Biochemist: Which surface of the target does the binder cover?

Structural biologist: A largely helical face of FlgN from Caminicella sporogenes, where nonpolar side chains lie among charged ones. The binder is an 82-residue minibinder. All structures and outcomes here are model predictions, and experiments might disagree.

Biochemist: The target sequence is MSDYINDLLRDLSNIIEKKHFYIKEILRLTEKQKRLIKLEKINVLLKQIQLKEEYIKLIEILDMEFNNKEHELCKKLGLQRLDEISEEKHPKIKTINIIKDNIINTLRKIKSIDDKNIVDMTENIHEVKNKIKDIRQSKKISNAYASYKHQVTSIFFDRKK

The starting binder is MSEEERLEEFIEAAEIIIDFLSGDDRRRAARALRIVRNSNHRQDRSVKMALVLQMGRAFVANSDEFDDDQIEEILELIALVE

Each step is compared with the running best, initially that sequence. Is R28T+R57N+S63Q predicted to be bad news for binding?

Structural biologist: No, neither good nor bad, so the start stays. Binder position 28, in helix 2, still meets target N43. In helix 3, the shorter, neutral N57 gives up salt bridges to target E40 and E127, while Q63 keeps target I135 but loses a backbone hydrogen bond to K139. Removing the positive charge near target K131 may offset those losses.

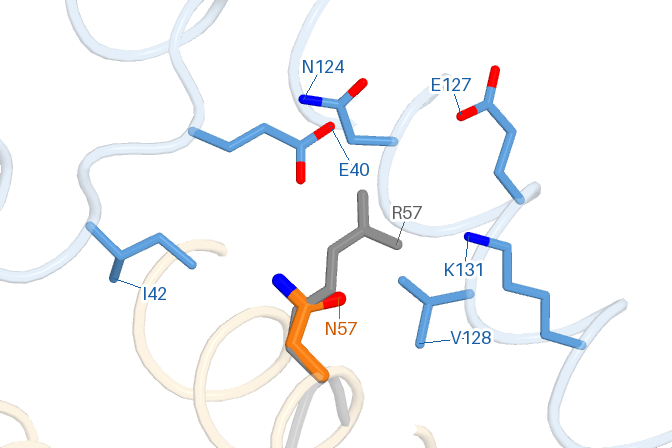
R57N near target E40, E127 and K131, with the old side chain gray, the new one orange and target residues blue. These views use one predicted model apiece and draw its polar contacts as dashes; the text goes by what most predictions agree on, which may be fewer bonds.

Biochemist: Should I expect L53F+I74L+E82M to boost binding?

Structural biologist: No, expect no change. In binder helix 3, the larger F53 keeps target N124 and I125 and adds E40, I42 and V128. Binder L74 holds target I132 as before, and terminal M82 reaches T122, I125 and H126. However, binder R57 loses target E127 and V128, so this may be a trade. The swaps are dropped.

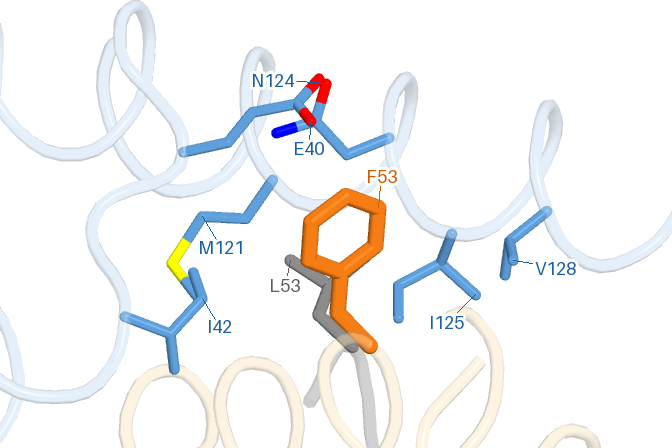
L53F among target E40, I42, N124, I125 and V128.

Biochemist: Does the R28Q+I35L+R42W variant bind more tightly in the prediction?

Structural biologist: Yes, and it becomes the running best. Binder R42, in a loop, has no stable partner, whereas W42 lies against target I26, I56 and L107. Nearby, binder N40 gains target I56, and binder Q43 hydrogen-bonds to E53 and the I49 backbone. Binder Q28 loosens from target N43, and L35 keeps Q50 but loses L46. Covering nonpolar surface with a large ring is a plausible cause, though no swap is isolated.

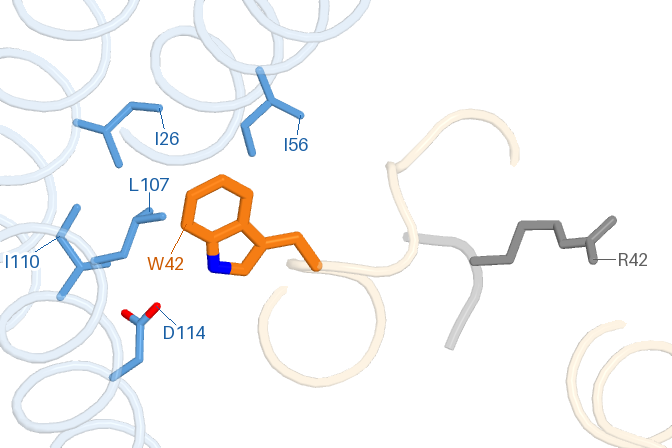
R42W near target I26, I56 and L107, with the old binder overlaid on the new pose.

Biochemist: Is F59A bad news in the model?

Structural biologist: No, it's neutral, and we keep F59. Both side chains at this binder helix 3 position only graze target I132 and I135, so the ring probably adds little to the interface.

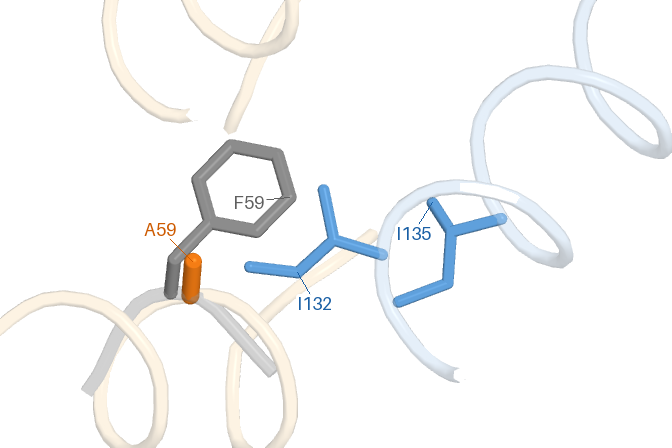
F59A beside target I132 and I135.

Biochemist: Should I expect a boost from M49F?

Structural biologist: No, expect similar binding, so M49 stays. In binder helix 3, either residue rests against target I118, M121, T122 and I125. This mostly nonpolar patch seems to accept a ring as readily as a flexible chain.

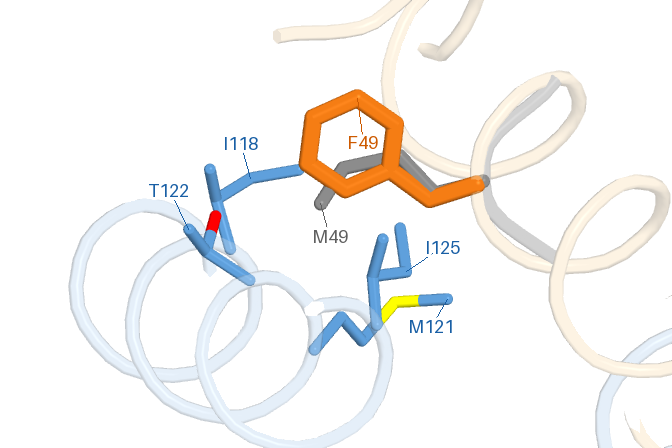
M49F against target I118, M121, T122 and I125.

Biochemist: Is E72D predicted to bind more tightly than the running best?

Structural biologist: No, binding is essentially unchanged, and E72 stays. The shorter acid in binder helix 4 still forms the salt bridge with target R136, although binder L75 loses touch with that arginine. Charge may matter more than length here.

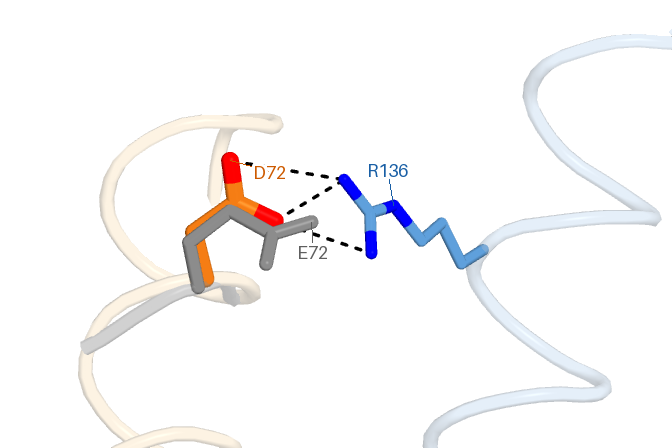
E72D beside target R136.

Biochemist: Would Q43E+Q54L+F66M be bad news for predicted binding?

Structural biologist: No, neither good nor bad, and none is kept. In the binder loop, E43 exchanges glutamine's hydrogen bonds for a salt bridge with target K52, but sits near the like-charged D114, so the effects may cancel. Binder position 54 remains marginal, and M66 preserves the hydrogen bond to target K139, which uses the binder's backbone.

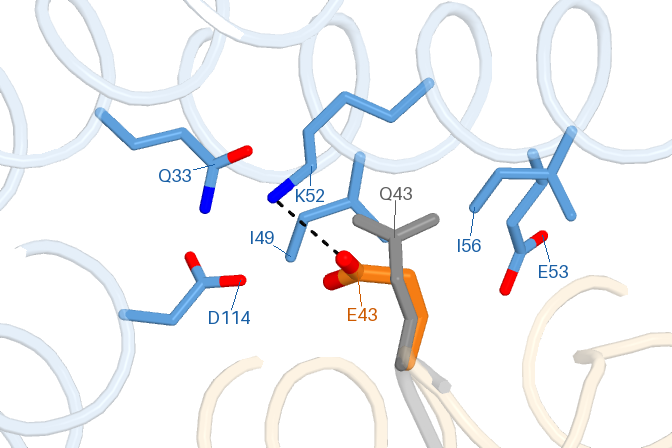
Q43E near target I49, K52, E53 and D114.

Biochemist: Should I expect S46E to improve binding?

Structural biologist: No, expect no change, so S46 stays. This serine in binder helix 3 hardly meets the target. Glutamate reaches target I118, but brings negative charge near D114, and binder M49 loses I118. It looks like an even exchange.

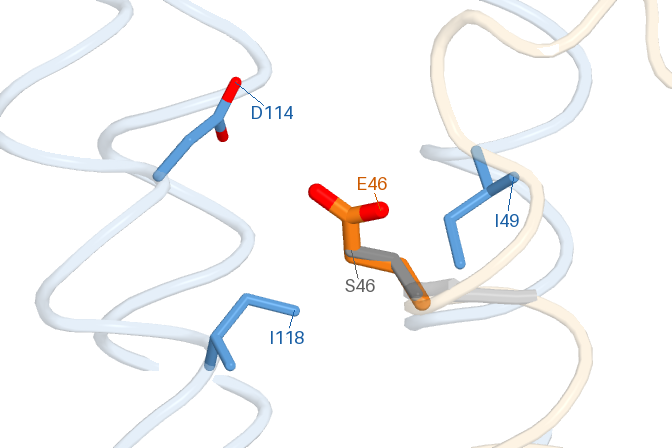
S46E near target I49, D114 and I118.

Biochemist: Does the model have D68E binding more tightly?

Structural biologist: No, about the same, and D68 stays. The aspartate in binder helix 4 hydrogen-bonds to target N143, while glutamate merely brushes K139, K140 and N143. That bond appears dispensable.

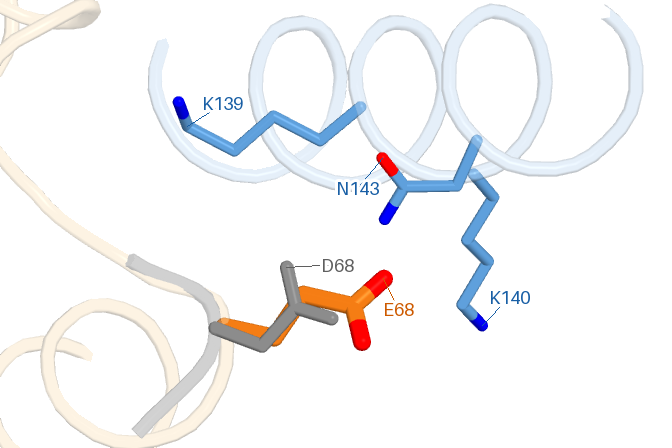
D68E near target K139, K140 and N143.

Biochemist: Is Q28V+L53N+I71Q bad news in the prediction?

Structural biologist: Yes, it's bad news, and the swaps are discarded. Binder V28 gains contact with target N43, but N53 retains only I42, losing N124 and I125. Binder Q71 keeps target R136 and loses K139, and binder R57 loses its bond to the E40 backbone. Replacing hydrophobic side chains with polar amides may be the cost, though I can't apportion it.

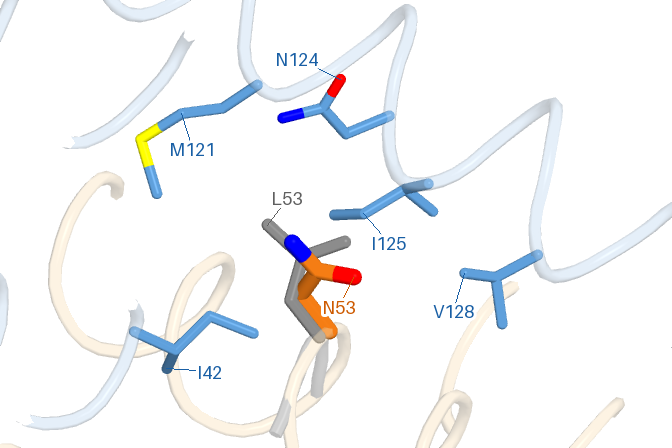
L53N among target I42, N124 and I125.

Biochemist: Should I expect S39A+Q43R+D64E to boost binding?

Structural biologist: No, expect a decline, so the running best stands. Binder positions 39 and 64 only skim target E53 and K139, respectively, before and after. Binder R43 gains a salt bridge to target D114, but forfeits the hydrogen bonds to E53 and the I49 backbone and puts positive charge near K52. Binder W42 also loses target L107. A disturbed loop is my best guess.

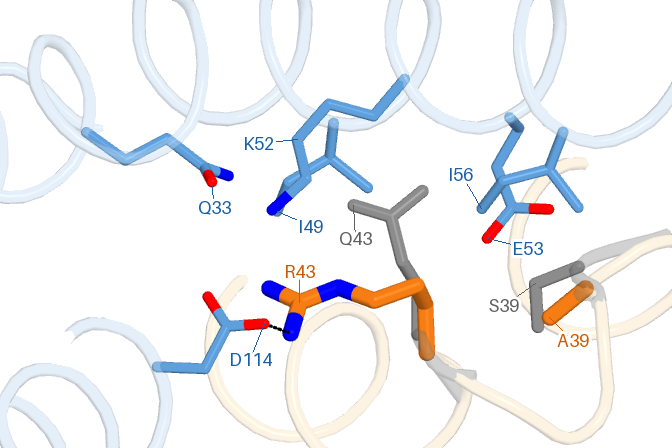
Q43R and S39A with target I49, K52, E53 and D114.

Biochemist: Does S39A alone give tighter predicted binding?

Structural biologist: Yes, it does, and this is the new running best. The contacts don't explain it, since serine and alanine in this binder loop both just graze target E53. It does suggest that the previous decline comes from Q43R, D64E or the combination.

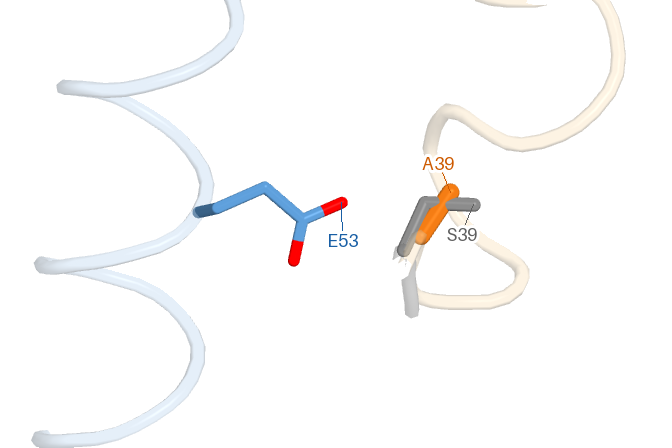
S39A beside target E53.

Biochemist: Is N38Q+A39F+L53I predicted to be bad news?

Structural biologist: Yes, it binds more weakly in the model, and we drop it. Binder Q38 and F39 make no firm target contact despite their added size, and neighboring N40 loses target I56 and its backbone bond to E53. Binder I53 keeps leucine's partners and adds target M121. Bulk may displace the loop, although the branched isoleucine could also suit its helix less well.

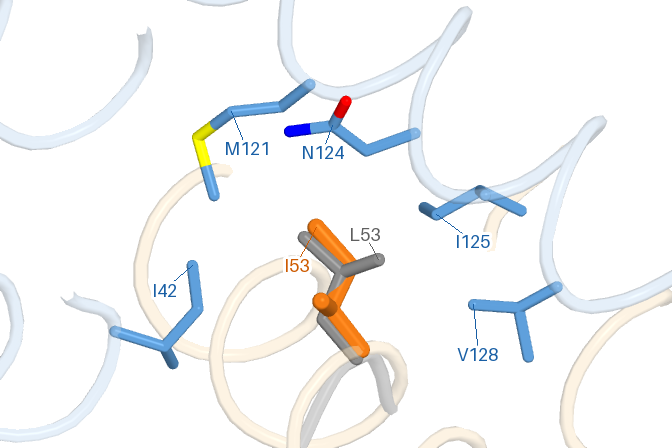
L53I among target I42, M121, N124 and I125.

Biochemist: Should I expect a boost from A39S+W42R+M49L?

Structural biologist: No, expect a decline, so these are dropped too. Binder R42 finds no lasting partner where tryptophan covers target I26, I56 and L107. Binder L49 loses target T122, and binder N40 loses its hydrogen bond to E60. Losing the ring is a likely cost, but S39 also undoes a favorable swap.

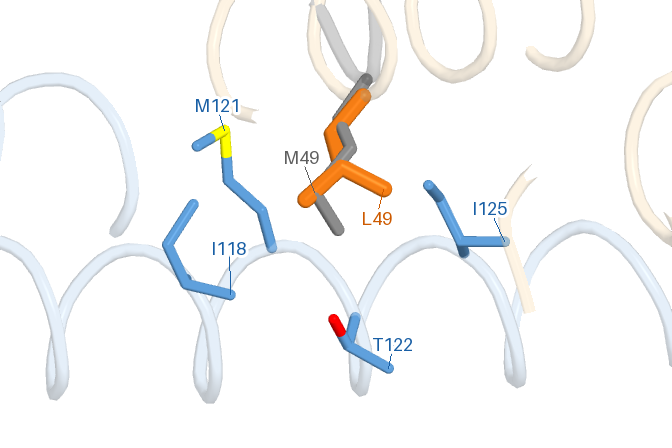
M49L against target I118, M121, T122 and I125.

Biochemist: Is Q28I+Q43M+E72D predicted to bind more tightly?

Structural biologist: No, binding is weaker, and the running best stays. Binder I28 touches target N43 but cannot hydrogen-bond as glutamine does, and binder Q54 loses its bond there too. Binder M43 lies along target I49, K52, E53 and I56, without glutamine's bonds to Q33, E53 and the I49 backbone. Binder D72 keeps its salt bridge and is neutral alone earlier, so I suspect the lost hydrogen bonds.

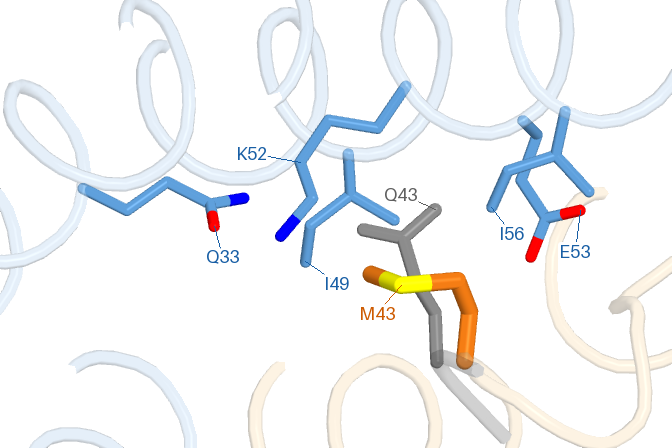
Q43M near target Q33, I49, K52, E53 and I56.

Biochemist: Is V47A bad news for modelled binding?

Structural biologist: No, neither good nor bad, and V47 stays. Alanine in binder helix 3 largely lets go of target I49, but binder L35 picks it up, perhaps compensating.

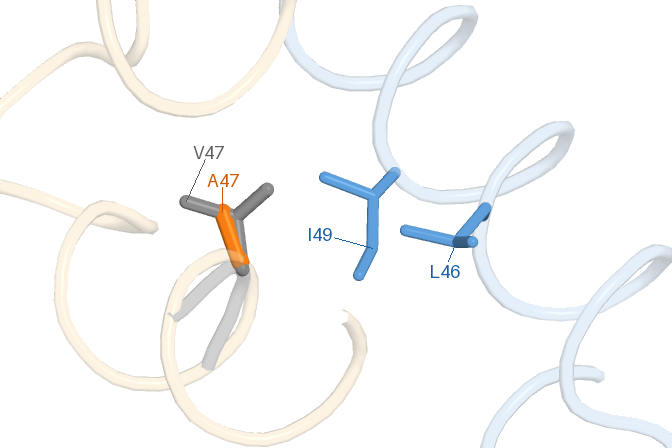
V47A near target L46 and I49.

Biochemist: Should I expect N40S+Q43N+S63P to boost binding?

Structural biologist: No, expect no change, and none is carried forward. Binder S40 loses target I56 and E60, and the shorter N43 loses Q33, K52 and the I49 backbone bond, yet both hydrogen-bond to target E53. Binder P63 keeps serine's contacts, and W42 adds target I110 and D114. Small polar residues seem able to support this loop.

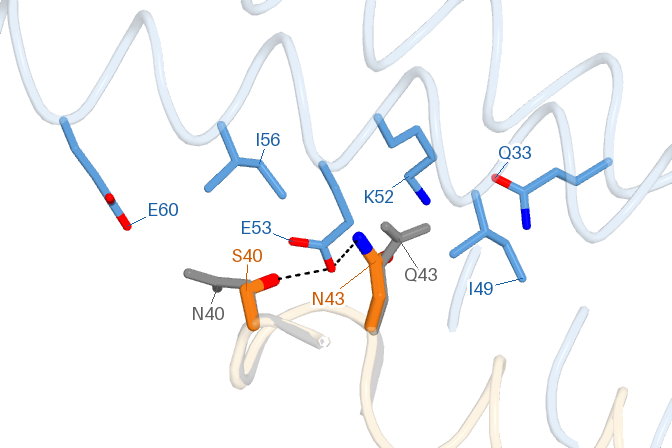
Q43N and N40S near target Q33, I49, E53 and E60.

Biochemist: Does I71L bind more tightly in the prediction?

Structural biologist: No, binding is essentially unchanged, so I71 stays. In binder helix 4, leucine keeps target R136 and trades K139 for I132. Either hydrophobic shape seems to suit that isoleucine-lined surface and the carbon chains of its basic residues.

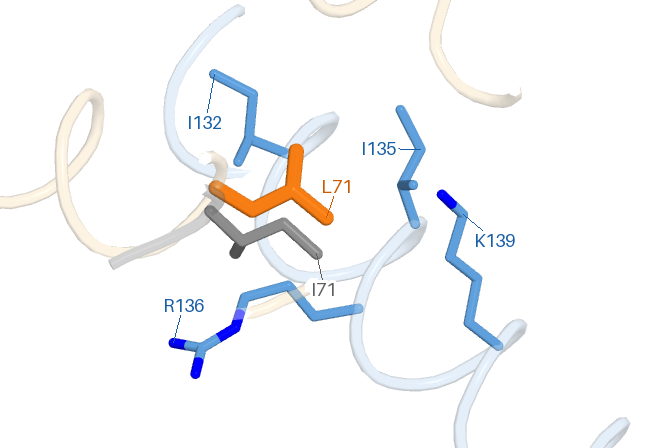
I71L among target I132, I135, R136 and K139.

Biochemist: Which design comes out best overall?

Structural biologist: The one from step 12, carrying R28Q+I35L+S39A+R42W. It has a confidently modelled interface and better predicted binding than the start.

Its sequence is MSEEERLEEFIEAAEIIIDFLSGDDRRQAARALRLVRNANHWQDRSVKMALVLQMGRAFVANSDEFDDDQIEEILELIALVE

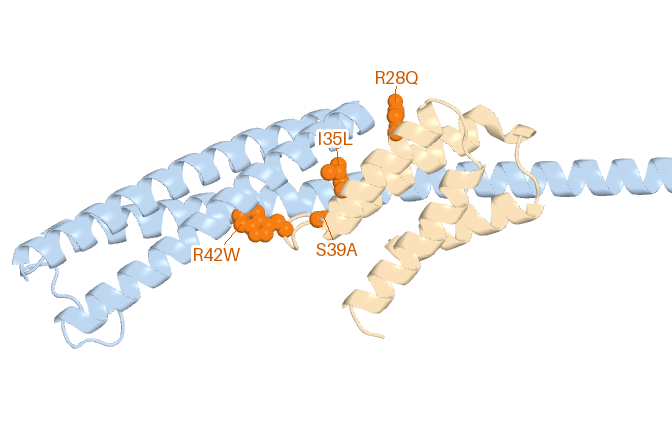
The final complex, with the target pale blue, the binder pale orange and side chains that differ from the start as orange spheres.

Biochemist: So what does this target want from a binder?

Structural biologist: The predictions favor a large hydrophobic residue at binder 42, over target I26, I56 and L107, and alanine over serine at 39. They favor hydrogen-bonding side chains at binder 40 and 43 around target E53, and perhaps glutamine at 28 facing target N43.

Along the helices, the modelled interface rests on hydrophobic residues at binder 49 and 53 around target I125, at 60 against I135, and at 71, 74 and 75 around I132 and R136. Either acid at binder 72 pairs with target R136. Extra contacts alone often bring no predicted gain.

The choices to avoid are arginine at binder 42, arginine or methionine at 43, a bulky 39, and polar amides at 53 and 71. Those warnings come from combined swaps, so each remains an inference.